The target was the bacterial large ribosomal subunit protein bL21.

Target sequence: MAKNISTMPQFDHYAIFKTGGKQYQALEGKTIAIEKLNAQQGEIVTFDTVLLRKVDNKVEIGQPYLQSTIKAIVVKHDKGPKIVVFKFKRRKKYRKKTGHRQLMTIIRVQSI

Starting nanobody, numbered sequentially along the chain: QVQLQESGGGLVQPGGSLRLSCAASGDISSILYIGWYRQSPGKQRELVATITSRGSTIHVYSVKGRFTISRENAKNAWYLQMNSLKPEDTGVYYCHANFYDEPDSWGQGTQVTVSS

Modelled complex:
């Protein structure tokens, strides 16, 4: 474990949403890197797959989703960290190393 | 390089109003959006409101219905109208610009104090 949990910030205003098969934590004003969207820089995007929302010490849990939405602005599109994928050529038994970087969209969360 | 200068902060009683201004100098053609953030002593800077280059606005939950972000057309100026001010609104308010292909720009901040 890299950090003592007791020293982590306690979030009292956040949401959890799902996009591209993955879940993300949304904090108003903060950026997150998500699976690439087909949206332009500066465009407002809306997520309606909200799984959980904590605001004003009230926690709402979706079954499966809440009625609320999350709005964010597309900041930019980028490539994620390089992921090394090993492949074996069947007849030669060579290890083939290929780099792969997932396409990502950086969004700035505006409202939850 | 775009430079941002905030103004309009001050001391106001609870329930009062202030209008903050953000003036931009330089080439603003690449601005994606302008935002207002605030920072109270000992806390992290937090988002208040955002206006996109196309004029759409978003306000965070804690200020919705009390604050209004706007832009004066044909000018390099943006505003935050703050009504029904509360002591928890006290802090330094920063103007923030995000650009297509440049680093973000921040203003120097303007102090807002809400106290009886």
């Amino acid at each position: 474990m890299a950090k003592n949990i007791s020293t982590m910030p306690q979030f009292d205003h956040y949401a959890i949403f799902k996009t591209g098969g993955k879940q993300y934590q949304a904090l108003e004003g903060k950026t997150i890197a998500i699976e690439k969207l087909n949206a332009q820089q500066g465009e407002i995007v809306t997520f309606d797959t909200v799984l959980l929302r904590k605001v004003d010490n009230k926690v709402e849990i979706g079954q499966p989703y809440l009625q609320s939405t999350i709005k964010a602005i597309v900041v930019k599109h980028d490539k994620g960290p390089k992921i090394v994928v090993f492949k074996f050529k069947r007849r030669k038994k060579y290890r083939k190393k290929t780099g792969h970087r997932q396409l990502m969209t950086i969004i700035r969360v505006q409202s939850i | 390089q775009v430079q941002l200068q905030e103004s309009g902060g001050g001391l106001v009683q609870p329930g009062g109003s202030l209008r903050l201004s953000c003036a931009a100098s330089g080439d603003i053609s690449s601005i994606l959006y302008i935002g207002w953030y605030r920072q109270s002593p000992g806390k992290q800077r937090e988002l208040v409101a955002t206006i996109t280059s196309r004029g759409s606005t978003i306000h965070v939950y804690s200020v919705k219905g009390r604050f209004t972000i706007s832009r004066e057309n044909a000018k390099n100026a943006w505003y935050l109208q703050m009504n029904s001010l509360k002591p928890e609104d006290t802090g330094v308010y920063y103007c923030h610009a995000n650009f297509y292909d440049e680093p973000d720009s921040w203003g120097q901040g303007t102090q807002v104090t809400v106290s009886s």

All structures and effects on binding described here were inferred by computation, and none was measured.

## Variant 1

L32S+S56L was expected to reduce affinity sharply, and no reliable complex was obtained. In the starting design, L32 of CDR1 lay against target Q41 and G42, while S56 of CDR2 only grazed target I44. Serine may have removed useful nonpolar surface at position 32, or leucine may have crowded position 56.

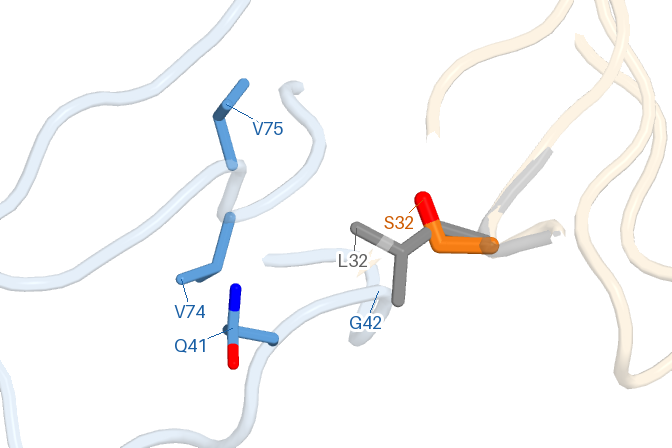
L32S near target Q41, G42, V74 and V75, with the variant overlaid on the earlier pose (old side chain gray, new orange, target residues blue). Each close-up shows one of several predicted models, with close polar atoms joined by dashes; the text follows the consensus of the predictions, so the two can differ.

## Variant 2

Y33F+T50D gave a large predicted loss, and the binder could not be placed with confidence. Y33 in CDR1 had rested on target I73 and R108 and hydrogen-bonded to the arginine. T50 in CDR2 had both touched and hydrogen-bonded to target Q110. Phenylalanine kept the ring without its hydroxyl, whereas aspartate brought a charge that may have been costly to bury.

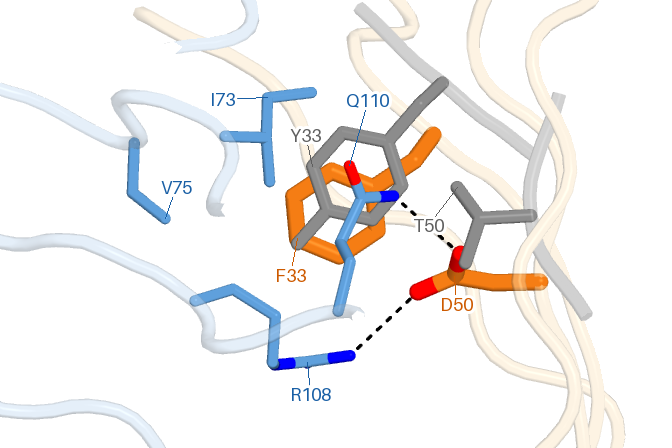
Y33F and T50D with target I73, V75, R108 and Q110.

## Variant 3

With I58V+N98V, predicted affinity was essentially unchanged. In CDR2, valine retained the contacts of I58 with target I44 and Q110 and added K71, while binder T50 and T52 reached target I73. Position 98 in CDR3 exchanged a marginal contact with target V75 for one with R108. A smaller branched hydrophobe thus appeared tolerable at 58, but the starting sequence remained the working design.

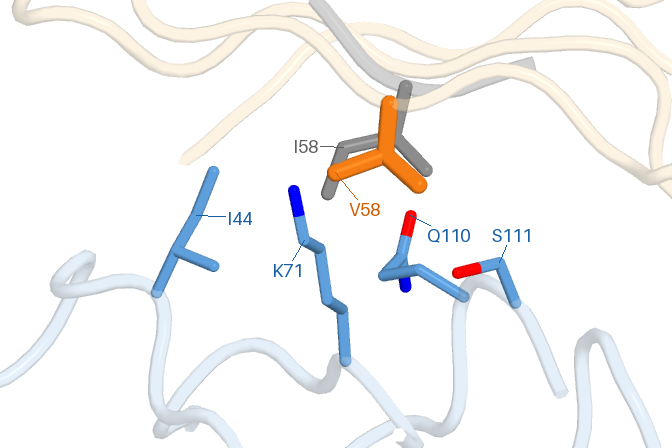
I58V beside target I44, K71, Q110 and S111.

## Variant 4

Predicted affinity was much lower for I58N+Y100N, which had no dependable binding pose. Both mutations put a small polar amide in place of a packing side chain: I58 had covered target I44 and Q110, and Y100 in CDR3 had leaned on target Q41. Asparagine was probably a poor partner for the nonpolar I44, although either change could have contributed.

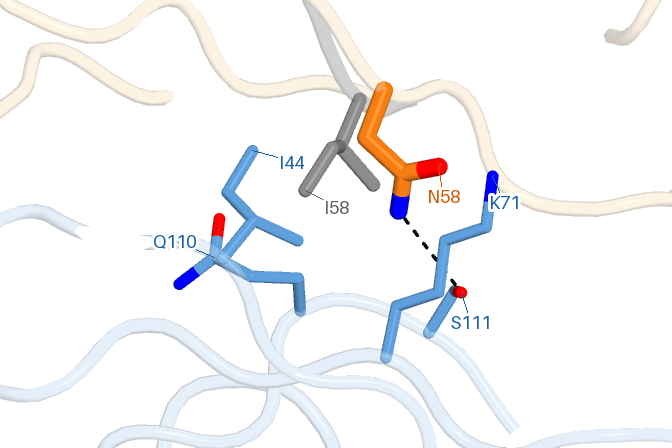
I58N with target I44, K71, Q110 and S111.

## Variant 5

R54K+Y100T left predicted affinity about level and was not adopted. Position 54 in CDR2 stayed positively charged and had no persistent target contact with either residue. T100 gave up the tyrosine's packing against target Q41 but hydrogen-bonded to it through the binder backbone, which may have compensated.

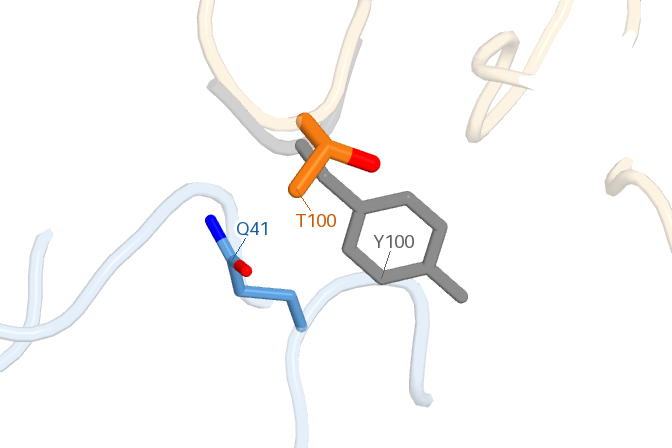
Y100T next to target Q41.

## Variant 6

A large predicted loss followed L32V+T50I, with no trustworthy model of the complex. Valine shortened the side chain that had reached target Q41 and G42. Isoleucine kept the branched shape of T50 but lacked a hydroxyl to hydrogen-bond with target Q110. Both replacements of T50 had now accompanied steep losses, suggesting a need for a small, neutral polar residue, though neither was tested alone.

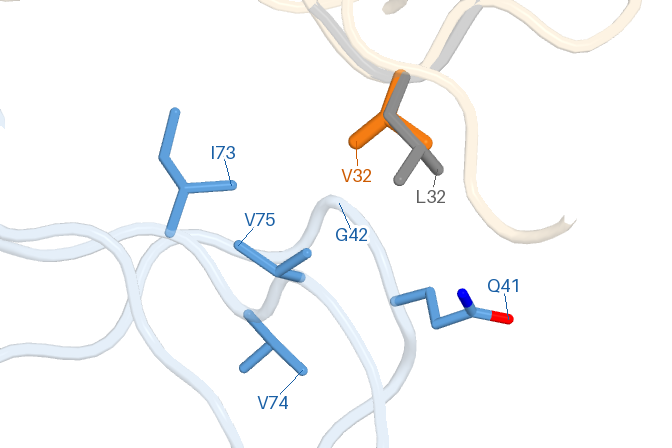
L32V overlaid on the earlier pose, with target Q41, G42, I73, V74 and V75.

## Variant 7

Y33E+N98R was expected to reduce affinity greatly, and its docking was uncertain. Glutamate might in principle have paired with target R108, but it removed the ring that had covered I73 and the arginine. N98, previously in faint contact with target V75, became a long cation close to R108. Lost packing and charge repulsion were both plausible causes.

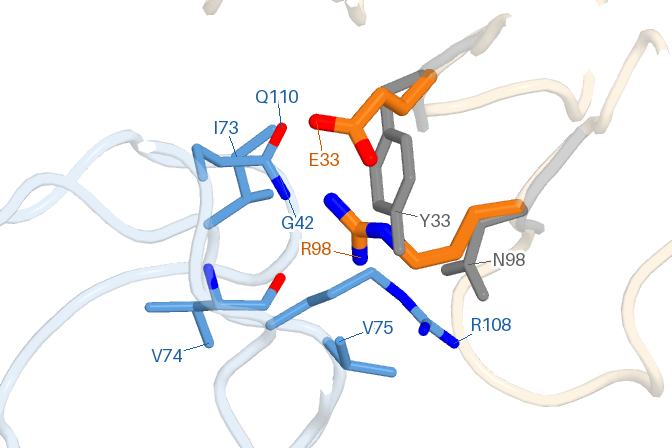
Y33E and N98R overlaid on the earlier pose, with target G42, I73, V74, V75, R108 and Q110.

## Variant 8

For L32F+Y33T, predicted affinity fell steeply and no convincing pose emerged. The pair effectively moved the aromatic ring one position along CDR1. Phenylalanine may have been too bulky against target Q41 and G42, while threonine was probably too short to replace the tyrosine over target I73 and R108.

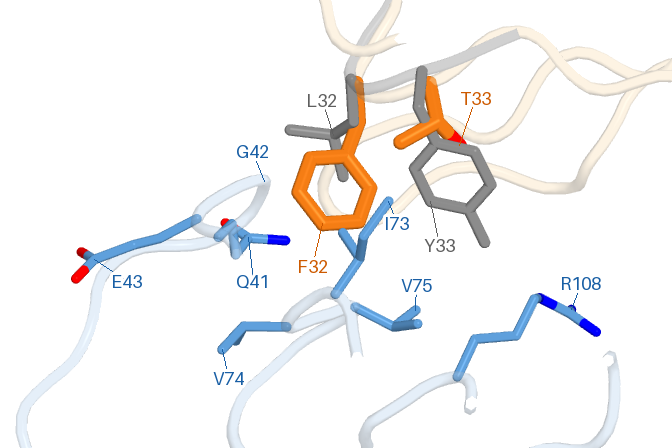
L32F and Y33T overlaid on the earlier pose, with target Q41 to E43, I73 to V75 and R108.

## Variant 9

R54K+D104E produced a large predicted gain and became the working design. K54, like the arginine, had no lasting target contact. In CDR3, E104 preserved the salt bridge that D104 had made with target R108, and framework V60 lost contact with target E28.

Because R54K had also appeared in the neutral variant 5, D104E was the likelier contributor, though it was not isolated. Its extra methylene may have let the carboxylate meet R108 with less strain, but the contacts alone did not explain the size of the gain. In this design, binder N98 also hydrogen-bonded to R108, L32 reached target V75, and framework Y37 hydrogen-bonded to the backbone of target G29.

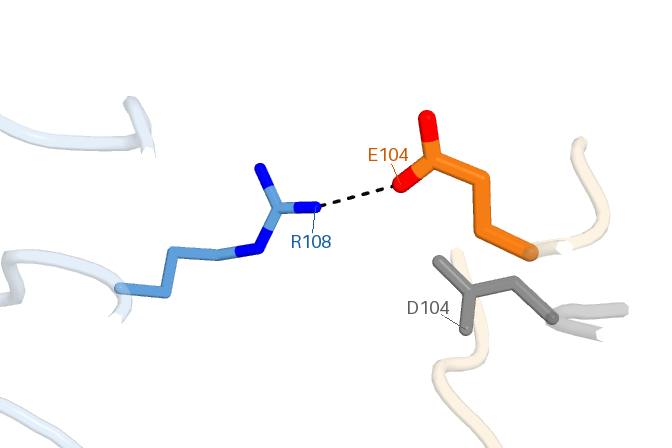
D104E with target R108.

## Variant 10

Y33W+T52D was expected to reduce affinity substantially. Tryptophan contacted target G42, I73 and V75 but lost the tyrosine's interactions with R108. In CDR2, T52 had packed against target I44, whereas D52 only skimmed G42 and I44. The binder shifted, separating L32 from target V75 and Y37 from target G29. An oversized ring or a carboxylate beside nonpolar I44 could have displaced it.

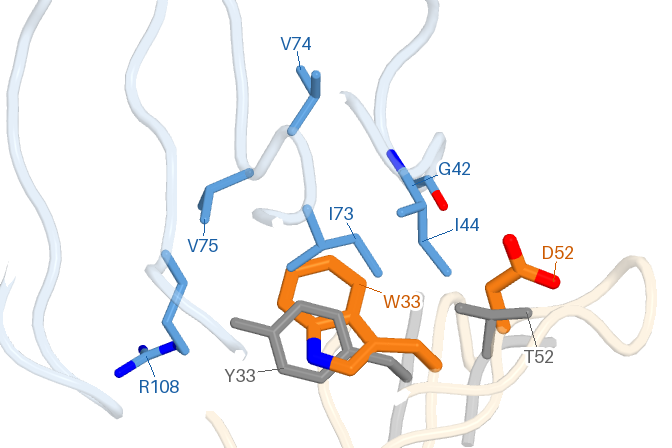
Y33W and T52D with target G42, I44, I73, V74, V75 and R108.

## Variant 11

L32D+Y100T led to much lower predicted affinity and an unresolved binding mode. L32 had sat against target Q41 and V75, and Y100 had met Q41 through packing and a backbone hydrogen bond. Since Y100T had been tolerated in variant 5, suspicion fell mainly on aspartate, whose charge was poorly suited to the nonpolar V75.

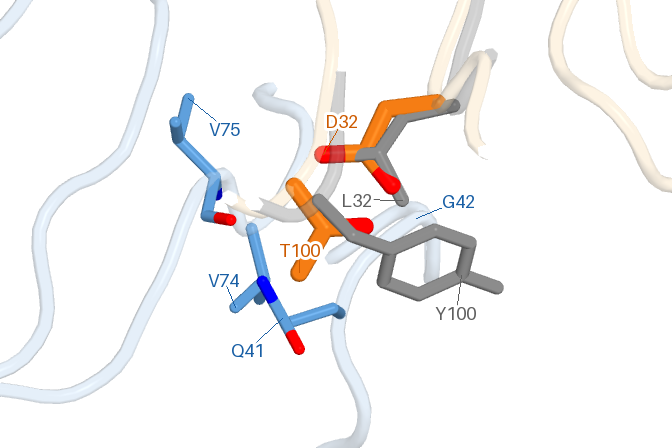
L32D and Y100T overlaid on the earlier pose, with target Q41, G42, V74 and V75.

## Variant 12

The predicted loss for S56L+I58S was large, again without a credible pose. Serine removed most of the side chain with which I58 had covered target I44 and Q110. Leucine at 56, where serine had only brushed I44, evidently did not make up for it. As with I58N, the result was consistent with a need for nonpolar packing at 58.

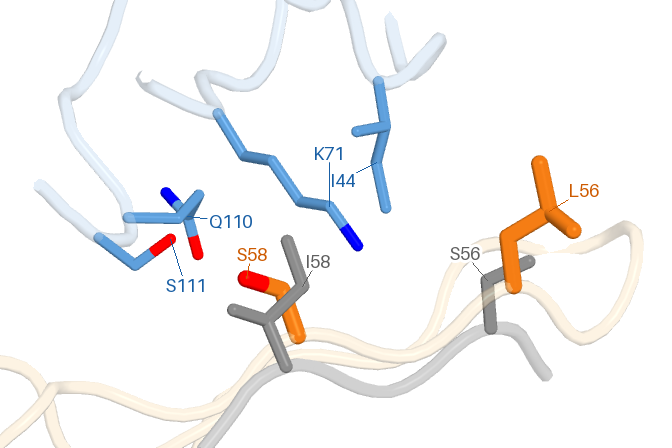
I58S and S56L with target I44, K71, Q110 and S111.

## Variant 13

S56H+N98K lowered predicted affinity markedly. Histidine made fuller contact with target I44 than serine had, but K98 lost the asparagine's hydrogen bond to target R108 and only grazed V75. The pose shifted, costing binder L32 its contact with V75 and Y100 its backbone hydrogen bond to target Q41. Like arginine earlier, lysine at 98 may have been repelled by R108.

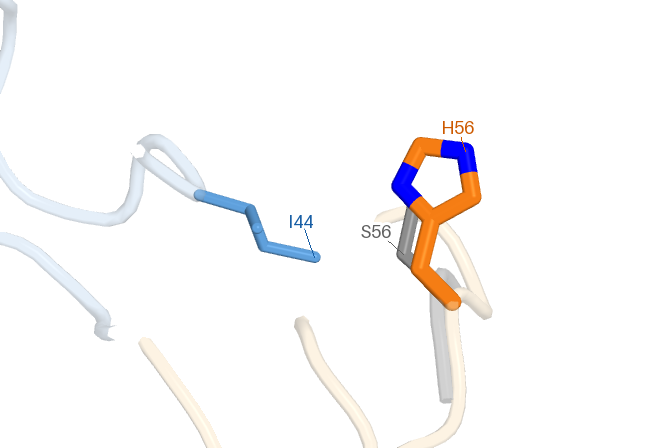
S56H beside target I44.

## Variant 14

I58L+Y100K was expected to reduce affinity severely, and no well-defined complex was found. Leucine kept the hydrophobicity of I58 but moved its branch point, possibly fitting target I44 and Q110 less well than isoleucine or valine. Lysine replaced the ring against target Q41 with a flexible cation. The two effects could not be separated.

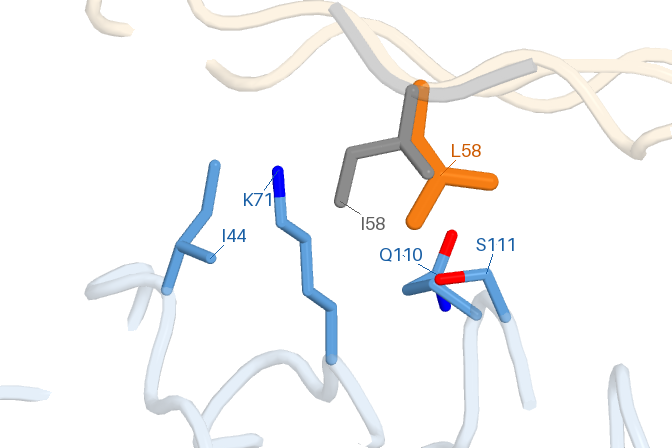
I58L overlaid on the earlier pose, with target I44, K71, Q110 and S111.

## Variant 15

With K54R+E104L, predicted affinity was far lower. The restored R54 formed a hydrogen bond to target Q40, where lysine had no stable contact. L104 could not maintain the salt bridge and made only slight contact with target R108. Loss of this charge pair was the more likely cause, and the new hydrogen bond did not offset it.

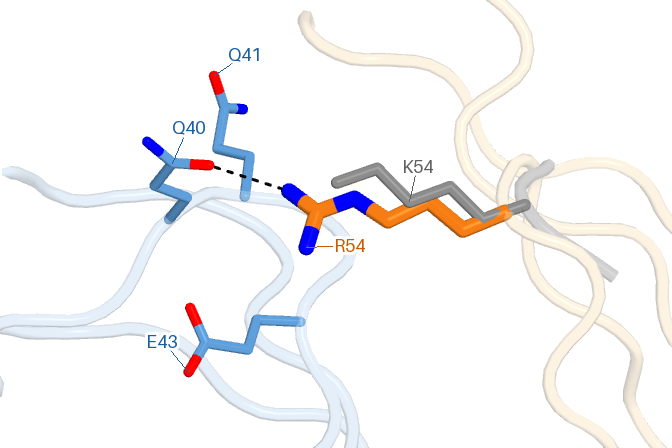
K54R near target Q40, Q41 and E43.

## Variant 16

Y33F+E102D was expected to enhance affinity and became the working design. F33 gave up the hydrogen bond to target R108 but still rested on I73 and R108, and it added V75. Position 102 in CDR3 had no consistent target contact before or after.

A fully nonpolar ring may have suited the I73 and V75 patch better, particularly with binder N98 and E104 supplying polar partners for R108. An indirect effect of E102D could not be excluded. The result also pointed to T50D as the likelier cause of the loss in variant 2.

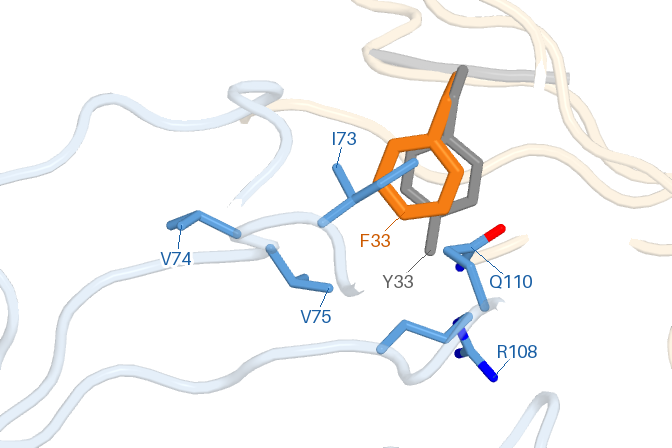
Y33F with target I73, V74, V75, R108 and Q110.

## Variant 17

L32Y+Y100F brought a large predicted loss. Y32 kept the leucine's contacts with target Q41, G42 and V75 and added hydrogen bonds to Q41 and the V75 backbone. F100 retained both the packing and the backbone hydrogen bond to Q41. These contacts did not account for the outcome, although the other aromatic tried at 32 had also accompanied a steep loss.

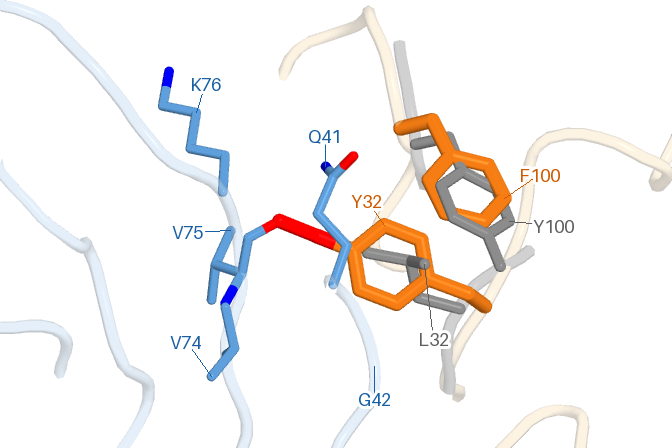
L32Y and Y100F with target Q41, G42, V74, V75 and K76.

## Variant 18

Predicted affinity dropped sharply with S56N+I58Q, and the binder adopted a different pose. N56 lost the light contact of serine with target I44. Q58 left target I44 and Q110 and only brushed Q40 and Q41. Together with the other polar replacements of I58, this suggested that nonpolar packing on I44 helped fix the binder's orientation.

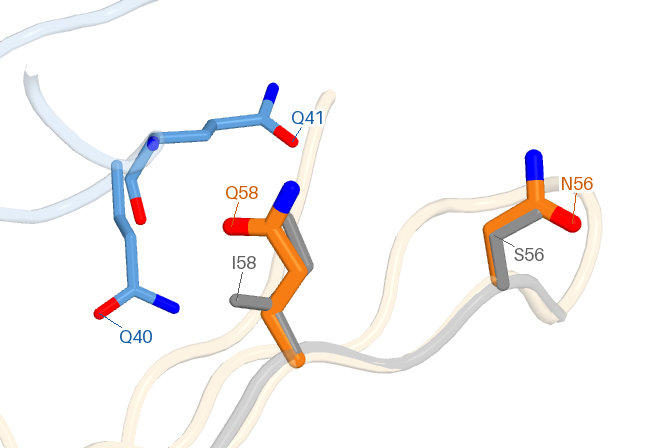
I58Q and S56N with target Q40 and Q41, the old binder overlaid on the new pose.

## Variant 19

S56V+N98L was expected to reduce affinity considerably. V56 packed more closely on target I44, while L98 settled on target V75 and gave up the asparagine's hydrogen bond and packing with R108. Binder L32 and F33 both lost V75, and Y37 moved from target G29 to a hydrogen bond with R108. New contacts of binder Y61 with target V55 and D102 with target K76 did not compensate. Leucine may have displaced CDR1 from V75, which the shorter valine at 98 in variant 3 had perhaps avoided.

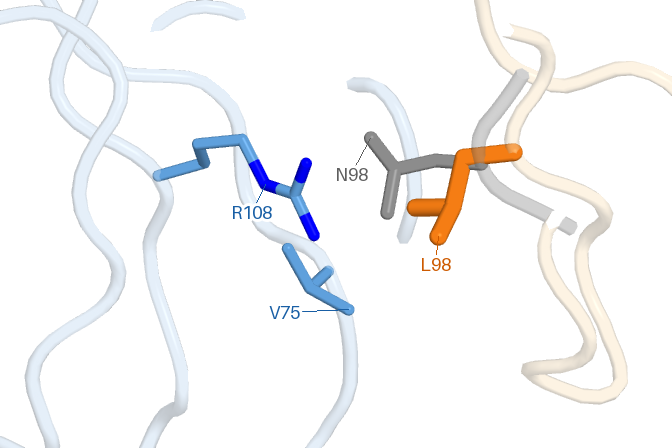
N98L with target V75 and R108.

## Final design

The best design was variant 16, which carried Y33F+R54K+E102D+D104E relative to the start. Its predicted affinity was far higher, and its interface was modelled with confidence.

Final sequence: QVQLQESGGGLVQPGGSLRLSCAASGDISSILFIGWYRQSPGKQRELVATITSKGSTIHVYSVKGRFTISRENAKNAWYLQMNSLKPEDTGVYYCHANFYDDPESWGQGTQVTVSS

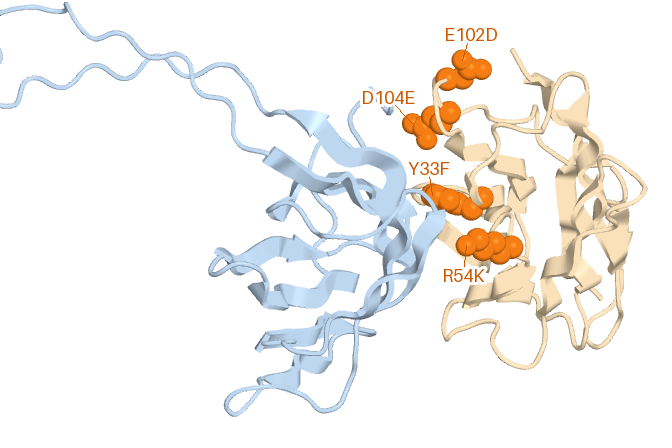
The whole final complex, with the target in pale blue, the binder in pale orange and side chains that differ from the start as orange spheres.

## What the predictions favored

The predictions favored a binder that covered the nonpolar strand residues I44, I73 and V75 of the target and surrounded its R108. In CDR1, this meant leucine at 32 against Q41, G42 and V75, and a six-membered aromatic ring at 33, with phenylalanine in the best design. In CDR3, it meant an acid at 104, preferably glutamate, and a small uncharged residue at 98, where asparagine hydrogen-bonded to R108. Y100 met target Q41, although threonine was tolerated in the starting background.

In CDR2, the favored residues were threonine at 50 to hydrogen-bond with target Q110, threonine at 52 against I44, and isoleucine or valine at 58 over I44 and Q110. Framework Y37 and L47 covered target G29 and H96 lay against R108, but these were never varied.

Because mutations came in pairs, the features to avoid remained inferences: acids at 32, 33, 50 or 52, cations at 98, polar residues at 58, anything larger than serine at 56, and loss of the charge at 104. Added contacts or hydrogen bonds were not enough to raise predicted affinity, and both gains came from conservative mutations that preserved the main packing and the salt bridge to R108.